# An antibody Fv against a DUF806 family protein

The surface considered here belongs to a DUF806 family protein and comprises two helical stretches and the loops adjoining them. The binder is an antibody Fv, numbered sequentially along each chain. All structures and mutational effects are computed rather than measured.

Target sequence: MIELPVISVRKLIVAANFDWVDQGNIVTSVLPADIDESVTSILLRDASSEGLAMHGDNMPHALAARVEVQIFFKKDLDVNPLGCKLLAMNMLSQNGWLVDTDRPLSADPDTGQFTATFYVKKKIIY

Starting design: VH: EVQLVESGGGLVQPGGSLRLSCAASGFTFSWSSIHWVRQAPGKGLEWVAEFSRIIDKTYYADSVKGRFTISADTSKNTAYLQMNSLRAEDTAVYYCARTVYNFGPGPSGIGFDYWGQGTLVTVSS VL: DIQMTQSPSSLSASVGDRVTITCRASQSISNWLAWYQQKPGKAPKLLIYSASTLQSGVPSRFSGSRSGTDFTLTISSLQPEDFATYYCQQYVKSPYTFGQGTKVEIK

Folding the sequences together gives this model.
């Protein structure tokens, strides 16, 4: 059975055991507005623009997977957000999920909460 | 070759202060955490503190929290442990040790793969 | 805090014996466990990480295994240089706690 890209990425992030985010706060099905700002969270969303890759016989042989990774840093920030982002990006890249798009850190102008967003991709052969 | 060399140990009275140094060679702190681990005479190993360079975060054992401060000077490739309000129970050999992030397949940490030789701190009247 | 309960606290063995040391975590630590060897007057030396992975340069007579929260270090045929104190350590989260140690002595 082909694993959902967001589940594959979540498993890698959990296995990395980053001490700045609890495993229960690495989620795939929560709206950004529902993120608890008192804890750091990682939200994973499917960002695939293509469902299937075609070959010369017009039969699909691959999935062009793309995952949006958003890190919502807790309001009482006690880590360097850029360092955490670099750790996550490097870990995913070394495990076959290449960084596709990288966005600058942003901060909510009202709350000051930092957010890191980047996209990773992998071609999944089936 | 990776090496860690501690210095700064000695005899100090209770309530006194001491600063330990951990000079690193053969690697840089970029993808490493530096730890302090102590061992009281005839006793086991006790983790004391960590500094993670990449995320700029420090961690402390409850027994030293508020009294000890870990820091680093990356230009000197050296970590420090500032110890204040010293107590007799802080008497120990203090080791620095490192761990690195391993991003290959499998687990991302490899434990404390290199240790210094230790420096003795004696807290006595 | 995660407690690491190590047993036995000491044992006596002869050269050539199979030696087994156990360590139990008070909660799940996955595979984030290391084993260290320490000789008198020396710093600890990493033997095993990730519960079962042998550190480079460590003899193959050393092995580690995991069953749930129970971890085992085995020395298949004890050598004279293996008389030392052994510690387990969890490194999943701070404080990175050690077991109390097991002293392996010559019989």
């Amino acid at each position: 059975m082909i694993e959902l890209p967001v589940i594959s990425v979540r498993k890698l992030i959990v296995a990395a055991n980053f001490d700045w985010v609890d495993q229960g706060n690495i989620v795939t099905s929560v709206l950004p507005a529902d993120i608890d700002e008192s804890v750091t969270s990682i939200l994973l969303r499917d960002a695939s623009s293509e469902g299937l890759a075609m070959h010369g016989d017009n039969m699909p042989h691959a999935l062009a997977a793309r995952v949006e990774v958003q890190i919502f840093f807790k309001k009482d920030l006690d880590v360097n957000p850029l360092g955490c982002k670099l750790l996550a990006m490097n870990m995913l890249s070394q495990n076959g999920w290449l960084v596709d798009t990288d966005r600058p850190l942003s901060a909510d102008p009202d709350t000051g909460q930092f957010t890191a967003t980047f996209y990773v991709k992998k071609k999944i052969i089936y | 070759e990776v090496q860690l060399v501690e210095s700064g140990g000695g005899l100090v009275q209770p309530g006194g202060s001491l600063r330990l140094s951990c000079a690193a060679s053969g690697f840089t702190f970029s993808w490493s955490s530096i730890h302090w681990v102590r061992q009281a005479p005839g006793k086991g190993l006790e983790w004391v503190a960590e500094f993670s360079r990449i995320i700029d975060k420090t961690y402390y054992a409850d027994s030293v929290k508020g009294r000890f401060t870990i820091s680093a000077d990356t230009s000197k490739n050296t970590a420090y442990l500032q110890m204040n309000s010293l107590r007799a129970e802080d008497t120990a050999v203090y080791y620095c040790a490192r761990t690195v992030y391993n991003f290959g397949p499998g687990p991302s940490g490899i434990g404390f793969d290199y240790w210094g030789q230790g420096t003795l701190v004696t807290v006595s009247s | 805090d995660i407690q690491m309960t190590q047993s036995p606290s000491s044992l006596s063995a002869s050269v050539g014996d199979r030696v087994t040391i156990t360590c139990r975590a008070s909660q799940s630590i996955s595979n984030w466990l290391a084993w260290y060897q320490q000789k008198p007057g020396k710093a600890p030396k990493l033997l095993i990480y990730s519960a079962s992975t042998l550190q480079s340069g460590v003899p193959s007579r050393f092995s580690g295994s995991r069953s749930g929260t129970d971890f085992t270090l085995t020395i298949s045929s004890l050598q004279p240089e293996d008389f030392a104190t052994y510690y387990c350590q969890q490194y999943v989260k701070s404080p990175y706690t050690f077991g109390q140690g097991t002293k392996v002595e010559i019989k």

## Heavy and light loops at the target surface

The first variant combines heavy Tyr59Leu, heavy Phe103His and light Tyr91Thr. The starting design has no reliable binding mode, so their original contacts are unknown. Predicted affinity decreases. The variant also lacks a dependable placement, leaving no contacts to explain the decline.

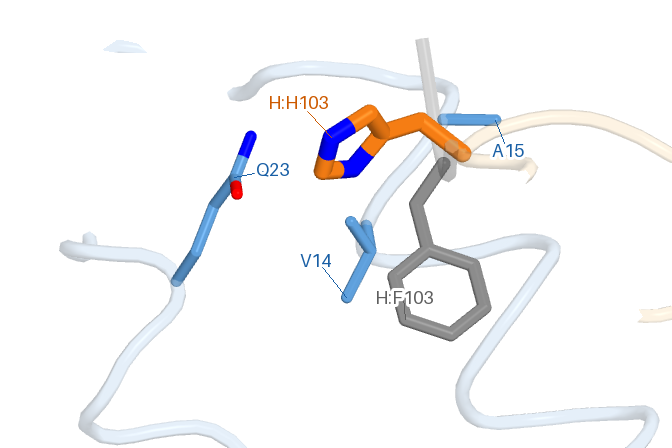
Heavy Phe103His near target Val14, Ala15 and Gln23, with the old side chain gray, the new one orange and the target blue. These views use one predicted model apiece and draw its polar contacts as dashes; some don't hold up in repeat predictions, and the text doesn't count them.

Light Trp32Tyr changes an aromatic residue in CDR-L1, again with no known contacts. It is predicted to be beneficial and becomes the running best. Light Tyr32 hydrogen-bonds to the backbone of target Ala15 and rests against Asn17. A smaller ring tipped with a hydroxyl probably suits this polar edge.

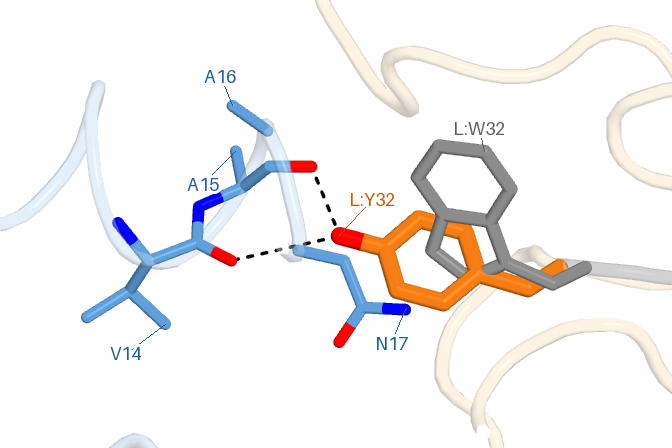
Light Trp32Tyr beside target Ala15, Ala16 and Asn17.

## CDR-H2 and its neighbouring loops

Heavy Tyr59Ser removes a ring that lies against target Asp19. The mutation is predicted to be neutral and is not kept. The serine makes no persistent contact, and the salt bridge from heavy Lys57 to target Asp78 also disappears, suggesting that neither interaction is essential here.

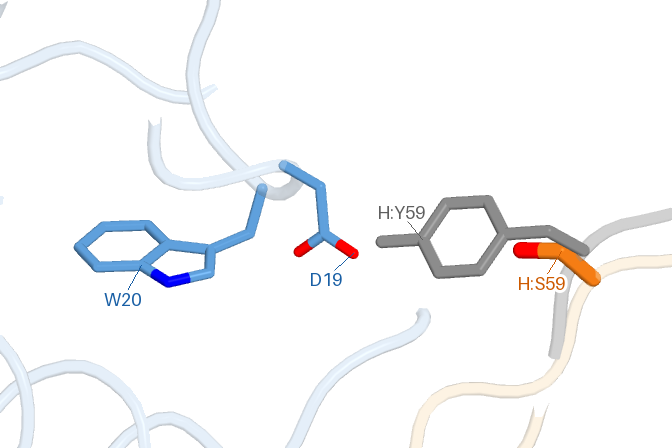
Heavy Tyr59Ser near target Asp19 and Trp20.

Heavy Ile54Thr, Asp56Thr, Tyr101Met and Phe103Thr come next. Heavy Ile54 touches target Gly83 and Leu87, Asp56 hydrogen-bonds to target Asn80, and Tyr101 also meets Leu87. Heavy Phe103 covers target Leu87, Asn90, Met91 and Gln94, with a backbone hydrogen bond to Asn95. Predicted affinity falls sharply, and no credible pose remains. Weakening three nonpolar contacts around target Leu87 at once is a plausible cause.

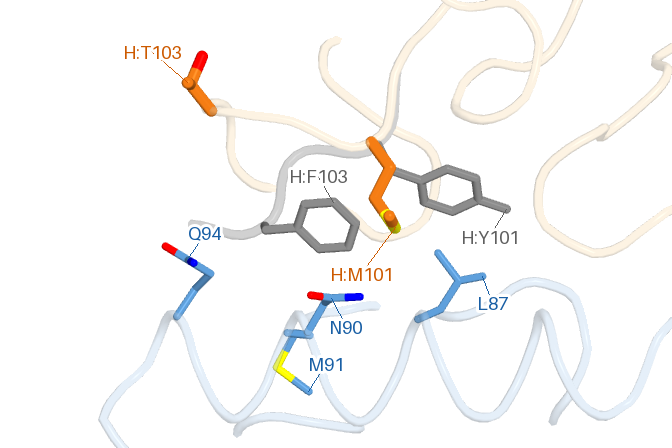
Heavy Phe103Thr and Tyr101Met with target Leu87, Asn90, Met91 and Gln94.

Heavy Lys57Asn replaces a side chain that lies along target Asp78 and Val79 and pairs with the aspartate's charge. It is expected to hurt severely, and the binding mode becomes uncertain. Asparagine lacks both the charge and the long aliphatic stem. Since the salt bridge vanishes harmlessly with heavy Tyr59Ser, the lost packing may matter too.

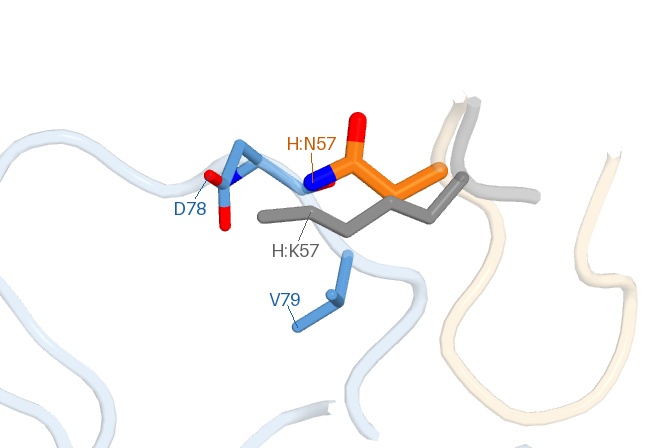
Heavy Lys57Asn beside target Asp78 and Val79.

The next variant joins heavy Ile54Ser, Ile55Lys and Gly104Gln with light Tyr32Glu. Besides the heavy Ile54 and light Tyr32 contacts already described, this affects heavy Ile55, which sits against target Trp20 and Cys84 and shares a main-chain hydrogen bond with Asn80. Heavy Gly104 only grazes target Asn95. The variant underperforms badly in silico and has no trustworthy pose. Polar side chains probably fit the isoleucines' hydrophobic patch poorly, though no mutation is isolated.

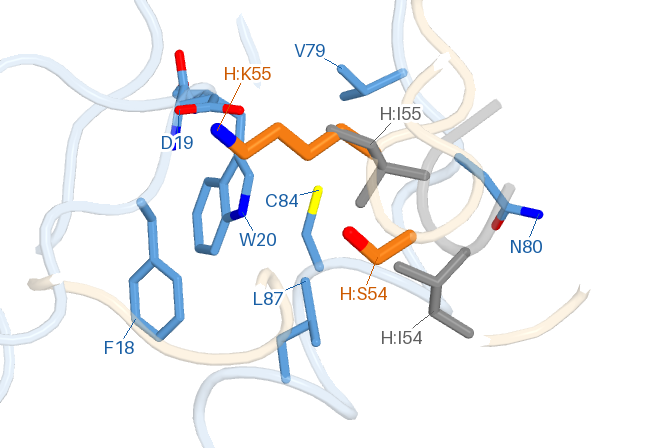
Heavy Ile55Lys and Ile54Ser with target Trp20, Val79, Cys84 and Leu87.

Heavy Ser52Asn and Gly109Ser alter two residues with no lasting target contact. Predicted affinity increases, and both are carried forward. Heavy Asn52 just reaches target Asp19, while heavy Ser109 stays clear of the target. These contacts do little to explain the gain.

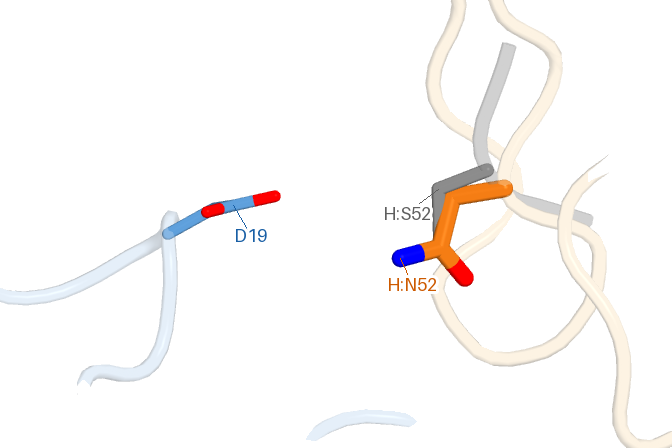
Heavy Ser52Asn near target Asp19.

Heavy Asp56Tyr, Tyr59Gln, Gly104Ala and Gly106Val follow. The first two original residues contact target Asn80 and Asp19, respectively, while the glycines brush target Asn95 and the Ala15–Ala16 pair. The combination is predicted to be strongly deleterious, with no reliable placement. Crowding near target Asn80 or reduced CDR-H3 flexibility could be responsible.

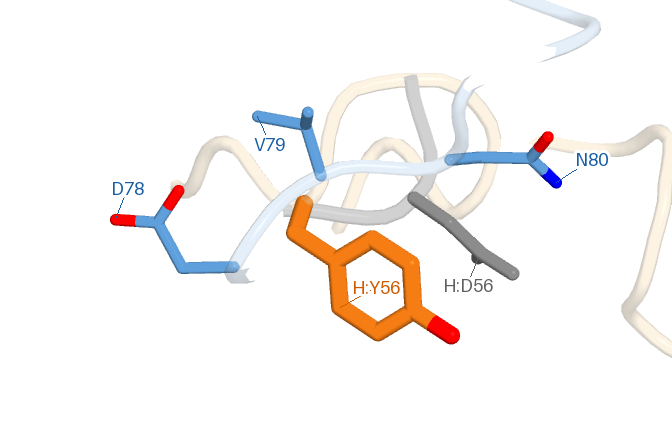
Heavy Asp56Tyr beside target Asp78, Val79 and Asn80.

## CDR-H3 and the helical face

Heavy Phe103Leu is tested with heavy Ile110Ser and light Thr53Ser. Only the phenylalanine engages the target, across the helix from Leu87 to Asn95. This set is expected to hurt. Heavy Leu103 retains just a glancing contact with target Asn90, so reduced coverage of the helix may contribute.

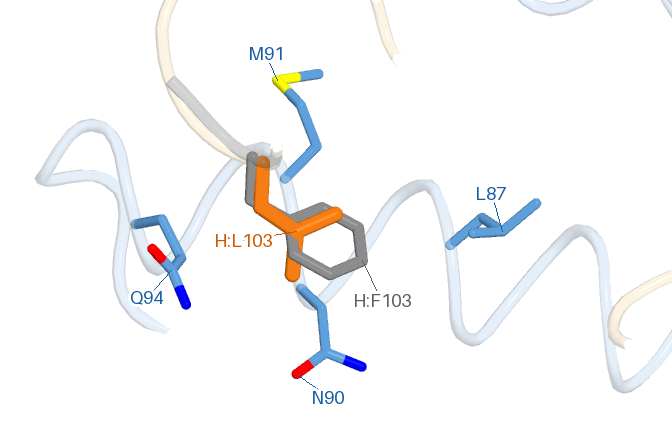
Heavy Phe103Leu with target Leu87, Asn90, Met91 and Gln94.

Another variant combines heavy Asn52Asp, Phe103Met and Pro105Val with light Val92Ile. Heavy Asn52 and Pro105 lightly touch target Asp19 and Asn95, respectively, heavy Phe103 covers the helix, and the light Val92 backbone hydrogen-bonds to target Asn17. Predicted affinity drops steeply, and the pose is unresolved. Repulsion between heavy Asp52 and target Asp19 is one possible reason.

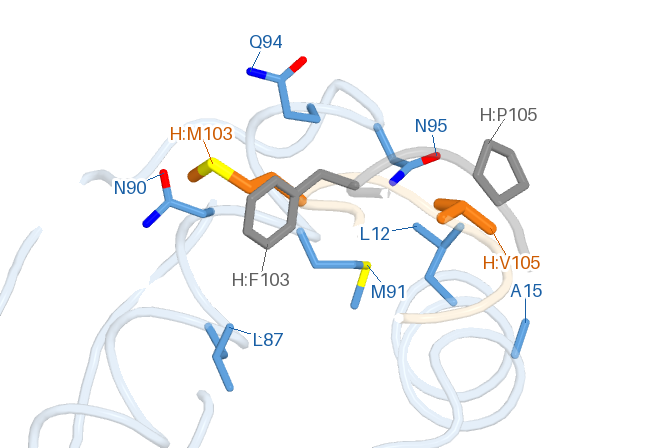
Heavy Phe103Met and Pro105Val near target Leu87, Met91, Gln94 and Asn95.

Heavy Phe103Leu is next paired with heavy Ser108Leu. The phenylalanine has its usual helix contacts, while the serine touches target Ala16 and makes two hydrogen bonds to its backbone. The pair underperforms in silico. Heavy Leu103 keeps target Asn90, Gln94 and Asn95 but loses Leu87 and Met91. Heavy Leu108 gains target Phe18 but gives up the side-chain hydrogen bond. The added packing apparently fails to offset these losses.

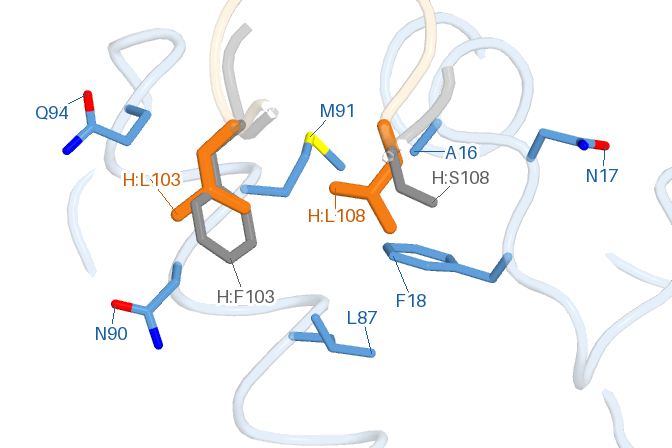
Heavy Phe103Leu and Ser108Leu with target Ala16, Phe18, Leu87 and Met91.

Heavy Arg53Leu, Phe103Leu and Gly106Pro then change, in turn, a residue with no stable contact, the helix-covering ring, and a glycine skimming target Ala15 and Ala16. The variant outperforms in silico and becomes the running best. Heavy Leu103 now keeps target Met91, losing only Leu87, while heavy Pro106 grazes target Asn95 and heavy Leu53 remains uninvolved. Elsewhere, heavy Asn52 hydrogen-bonds to target Asp19 and heavy Tyr101 reaches target Phe18, although heavy Lys57 nears the like-charged target Lys74. Proline may stiffen the loop favorably, and the effect of leucine at heavy position 103 seems to depend on its companions.

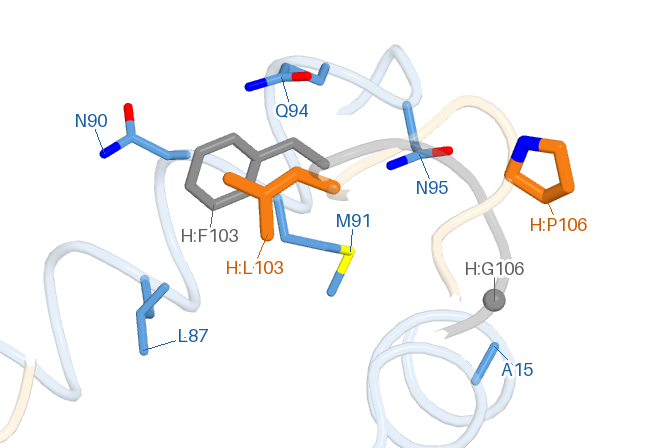
Heavy Phe103Leu and Gly106Pro with target Ala15, Met91, Gln94 and Asn95.

Heavy Ile55Ala, Tyr101Asp and Leu103Ile are combined with light Tyr96Phe. Heavy Ile55 contacts target Trp20, Val79, Asn80 and Cys84, and heavy Tyr101 touches target Phe18 and Leu87 while hydrogen-bonding to Asp19. Heavy Leu103 lies on the helix, and light Tyr96 skims target Asp19. The set is expected to hurt greatly and yields no convincing pose. Lost hydrophobic bulk and a new negative charge near target Asp19 are both plausible causes.

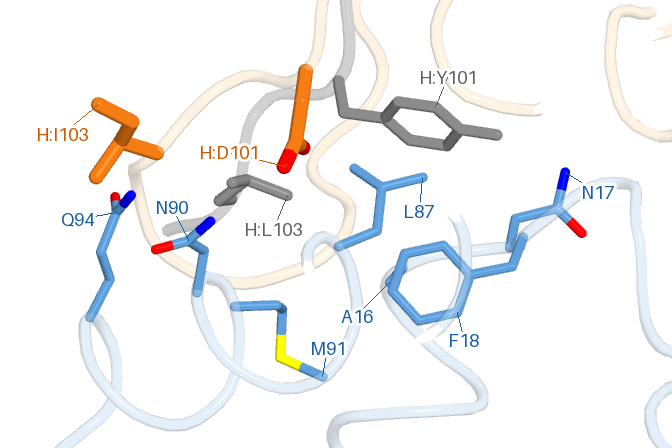
Heavy Leu103Ile and Tyr101Asp near target Phe18, Leu87 and Met91.

Heavy Pro105Val and Pro106Phe accompany light Tyr91Arg and Tyr96Arg. All four original contacts are marginal: the prolines near target Gln94 and Asn95, and the tyrosines at target Asn17 and Asp19, respectively. The combination is predicted to be beneficial and is retained. Heavy Phe106 spans target Leu12, Ala15, Ala16, Met91 and Asn95, and light Arg96 forms a salt bridge with target Asp19. Heavy Val105 has no steady contact, and light Arg91 still only grazes target Asn17. Heavy Trp31 gains target Asn90, while the three interactions just acquired by heavy Asn52, Lys57 and Tyr101 disappear. The ring bridging both helices and the new charge pair probably contribute, but their effects cannot be separated.

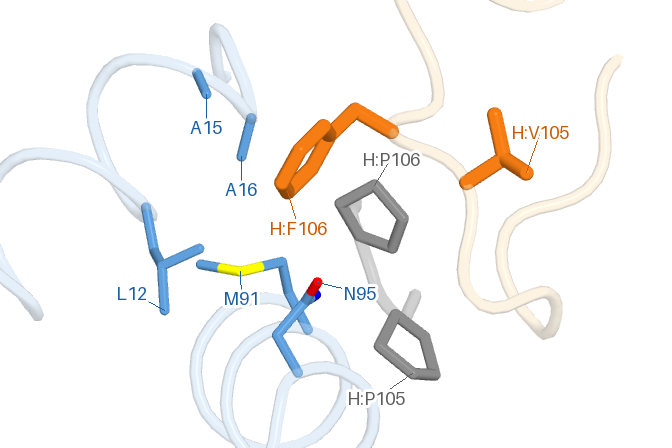
Heavy Pro106Phe and Pro105Val with target Leu12, Ala15, Ala16, Met91 and Asn95.

## The patch around target Cys84 and Leu87

Heavy Ile55Asp and Tyr59Asn replace the residues lying against target Trp20, Val79 and Cys84, and against target Asp19, respectively. Predicted affinity decreases greatly, and the placement becomes unreliable. Because serine is tolerated at heavy position 59 earlier, a carboxylate in the nonpolar patch is the likelier cause.

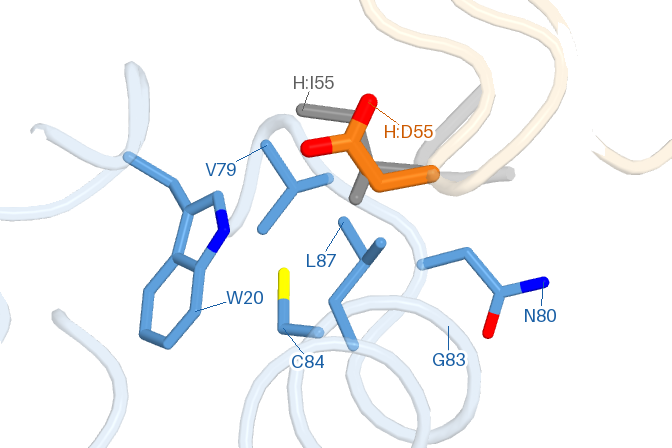
Heavy Ile55Asp with target Trp20, Val79 and Cys84.

Heavy Trp31Phe shrinks a CDR-H1 ring that covers target Leu86, Leu87 and Asn90. It is predicted to be deleterious. The phenylalanine keeps the latter two contacts but loses target Leu86, although heavy Ile55 gains target Gly83. The broader indole probably covers this helix better.

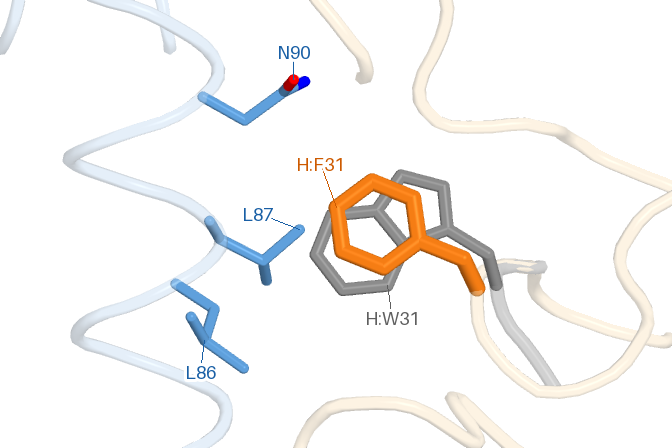
Heavy Trp31Phe against target Leu86, Leu87 and Asn90.

Heavy Ile54Leu, Ile55Phe and Tyr101Phe are tried with light Tyr32Trp. The heavy residues cover the patch from target Trp20 and Val79 to Leu87, and light Tyr32 binds target Ala15 and Asn17 in the model. The variant underperforms by a wide margin in silico, with no dependable pose. Undoing the earlier light-chain gain may account for this, though altered side-chain shapes could also contribute.

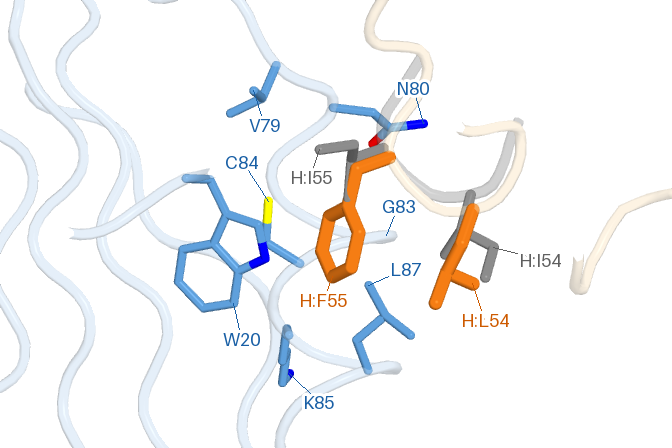
Heavy Ile55Phe and Ile54Leu with target Trp20, Val79, Cys84 and Leu87.

## The interface as a whole

The best design carries heavy Ser52Asn, Arg53Leu, Phe103Leu, Pro105Val, Gly106Phe and Gly109Ser, with light Trp32Tyr, Tyr91Arg and Tyr96Arg. It far outperforms the start in silico, although its predicted interface is only moderately certain.

Final design: VH: EVQLVESGGGLVQPGGSLRLSCAASGFTFSWSSIHWVRQAPGKGLEWVAEFNLIIDKTYYADSVKGRFTISADTSKNTAYLQMNSLRAEDTAVYYCARTVYNLGVFPSSIGFDYWGQGTLVTVSS VL: DIQMTQSPSSLSASVGDRVTITCRASQSISNYLAWYQQKPGKAPKLLIYSASTLQSGVPSRFSGSRSGTDFTLTISSLQPEDFATYYCQQRVKSPRTFGQGTKVEIK

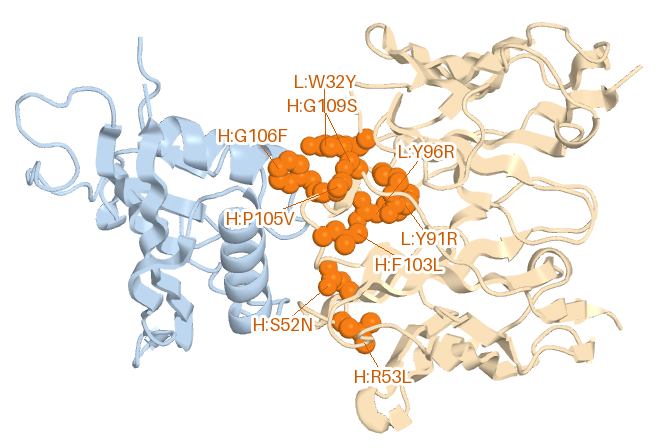
The final complex, with the target pale blue, the binder pale orange and side chains that differ from the start as orange spheres.

The predictions favor broad hydrophobic coverage of the target's helices and the neighbouring patch. Heavy Trp31 and Tyr101 meet target Leu87, heavy Ile54 and Ile55 cover the surface from target Trp20 to Leu87, and heavy Phe106 bridges target Leu12 and Met91. At the polar edge, they favor light Tyr32 hydrogen-bonding to target Ala15, with heavy Ser108 and the light Val92 backbone engaging target Asn17. Long, positive side chains suit the target's aspartates: heavy Lys57 at Asp78 and light Arg96 at Asp19.

They disfavor a smaller ring at heavy position 31 and asparagine at heavy position 57. Evidence from combined mutations also argues against small or polar residues at heavy positions 54 and 55, and against added negative charge near target Asp19, which already lies close to heavy Glu50.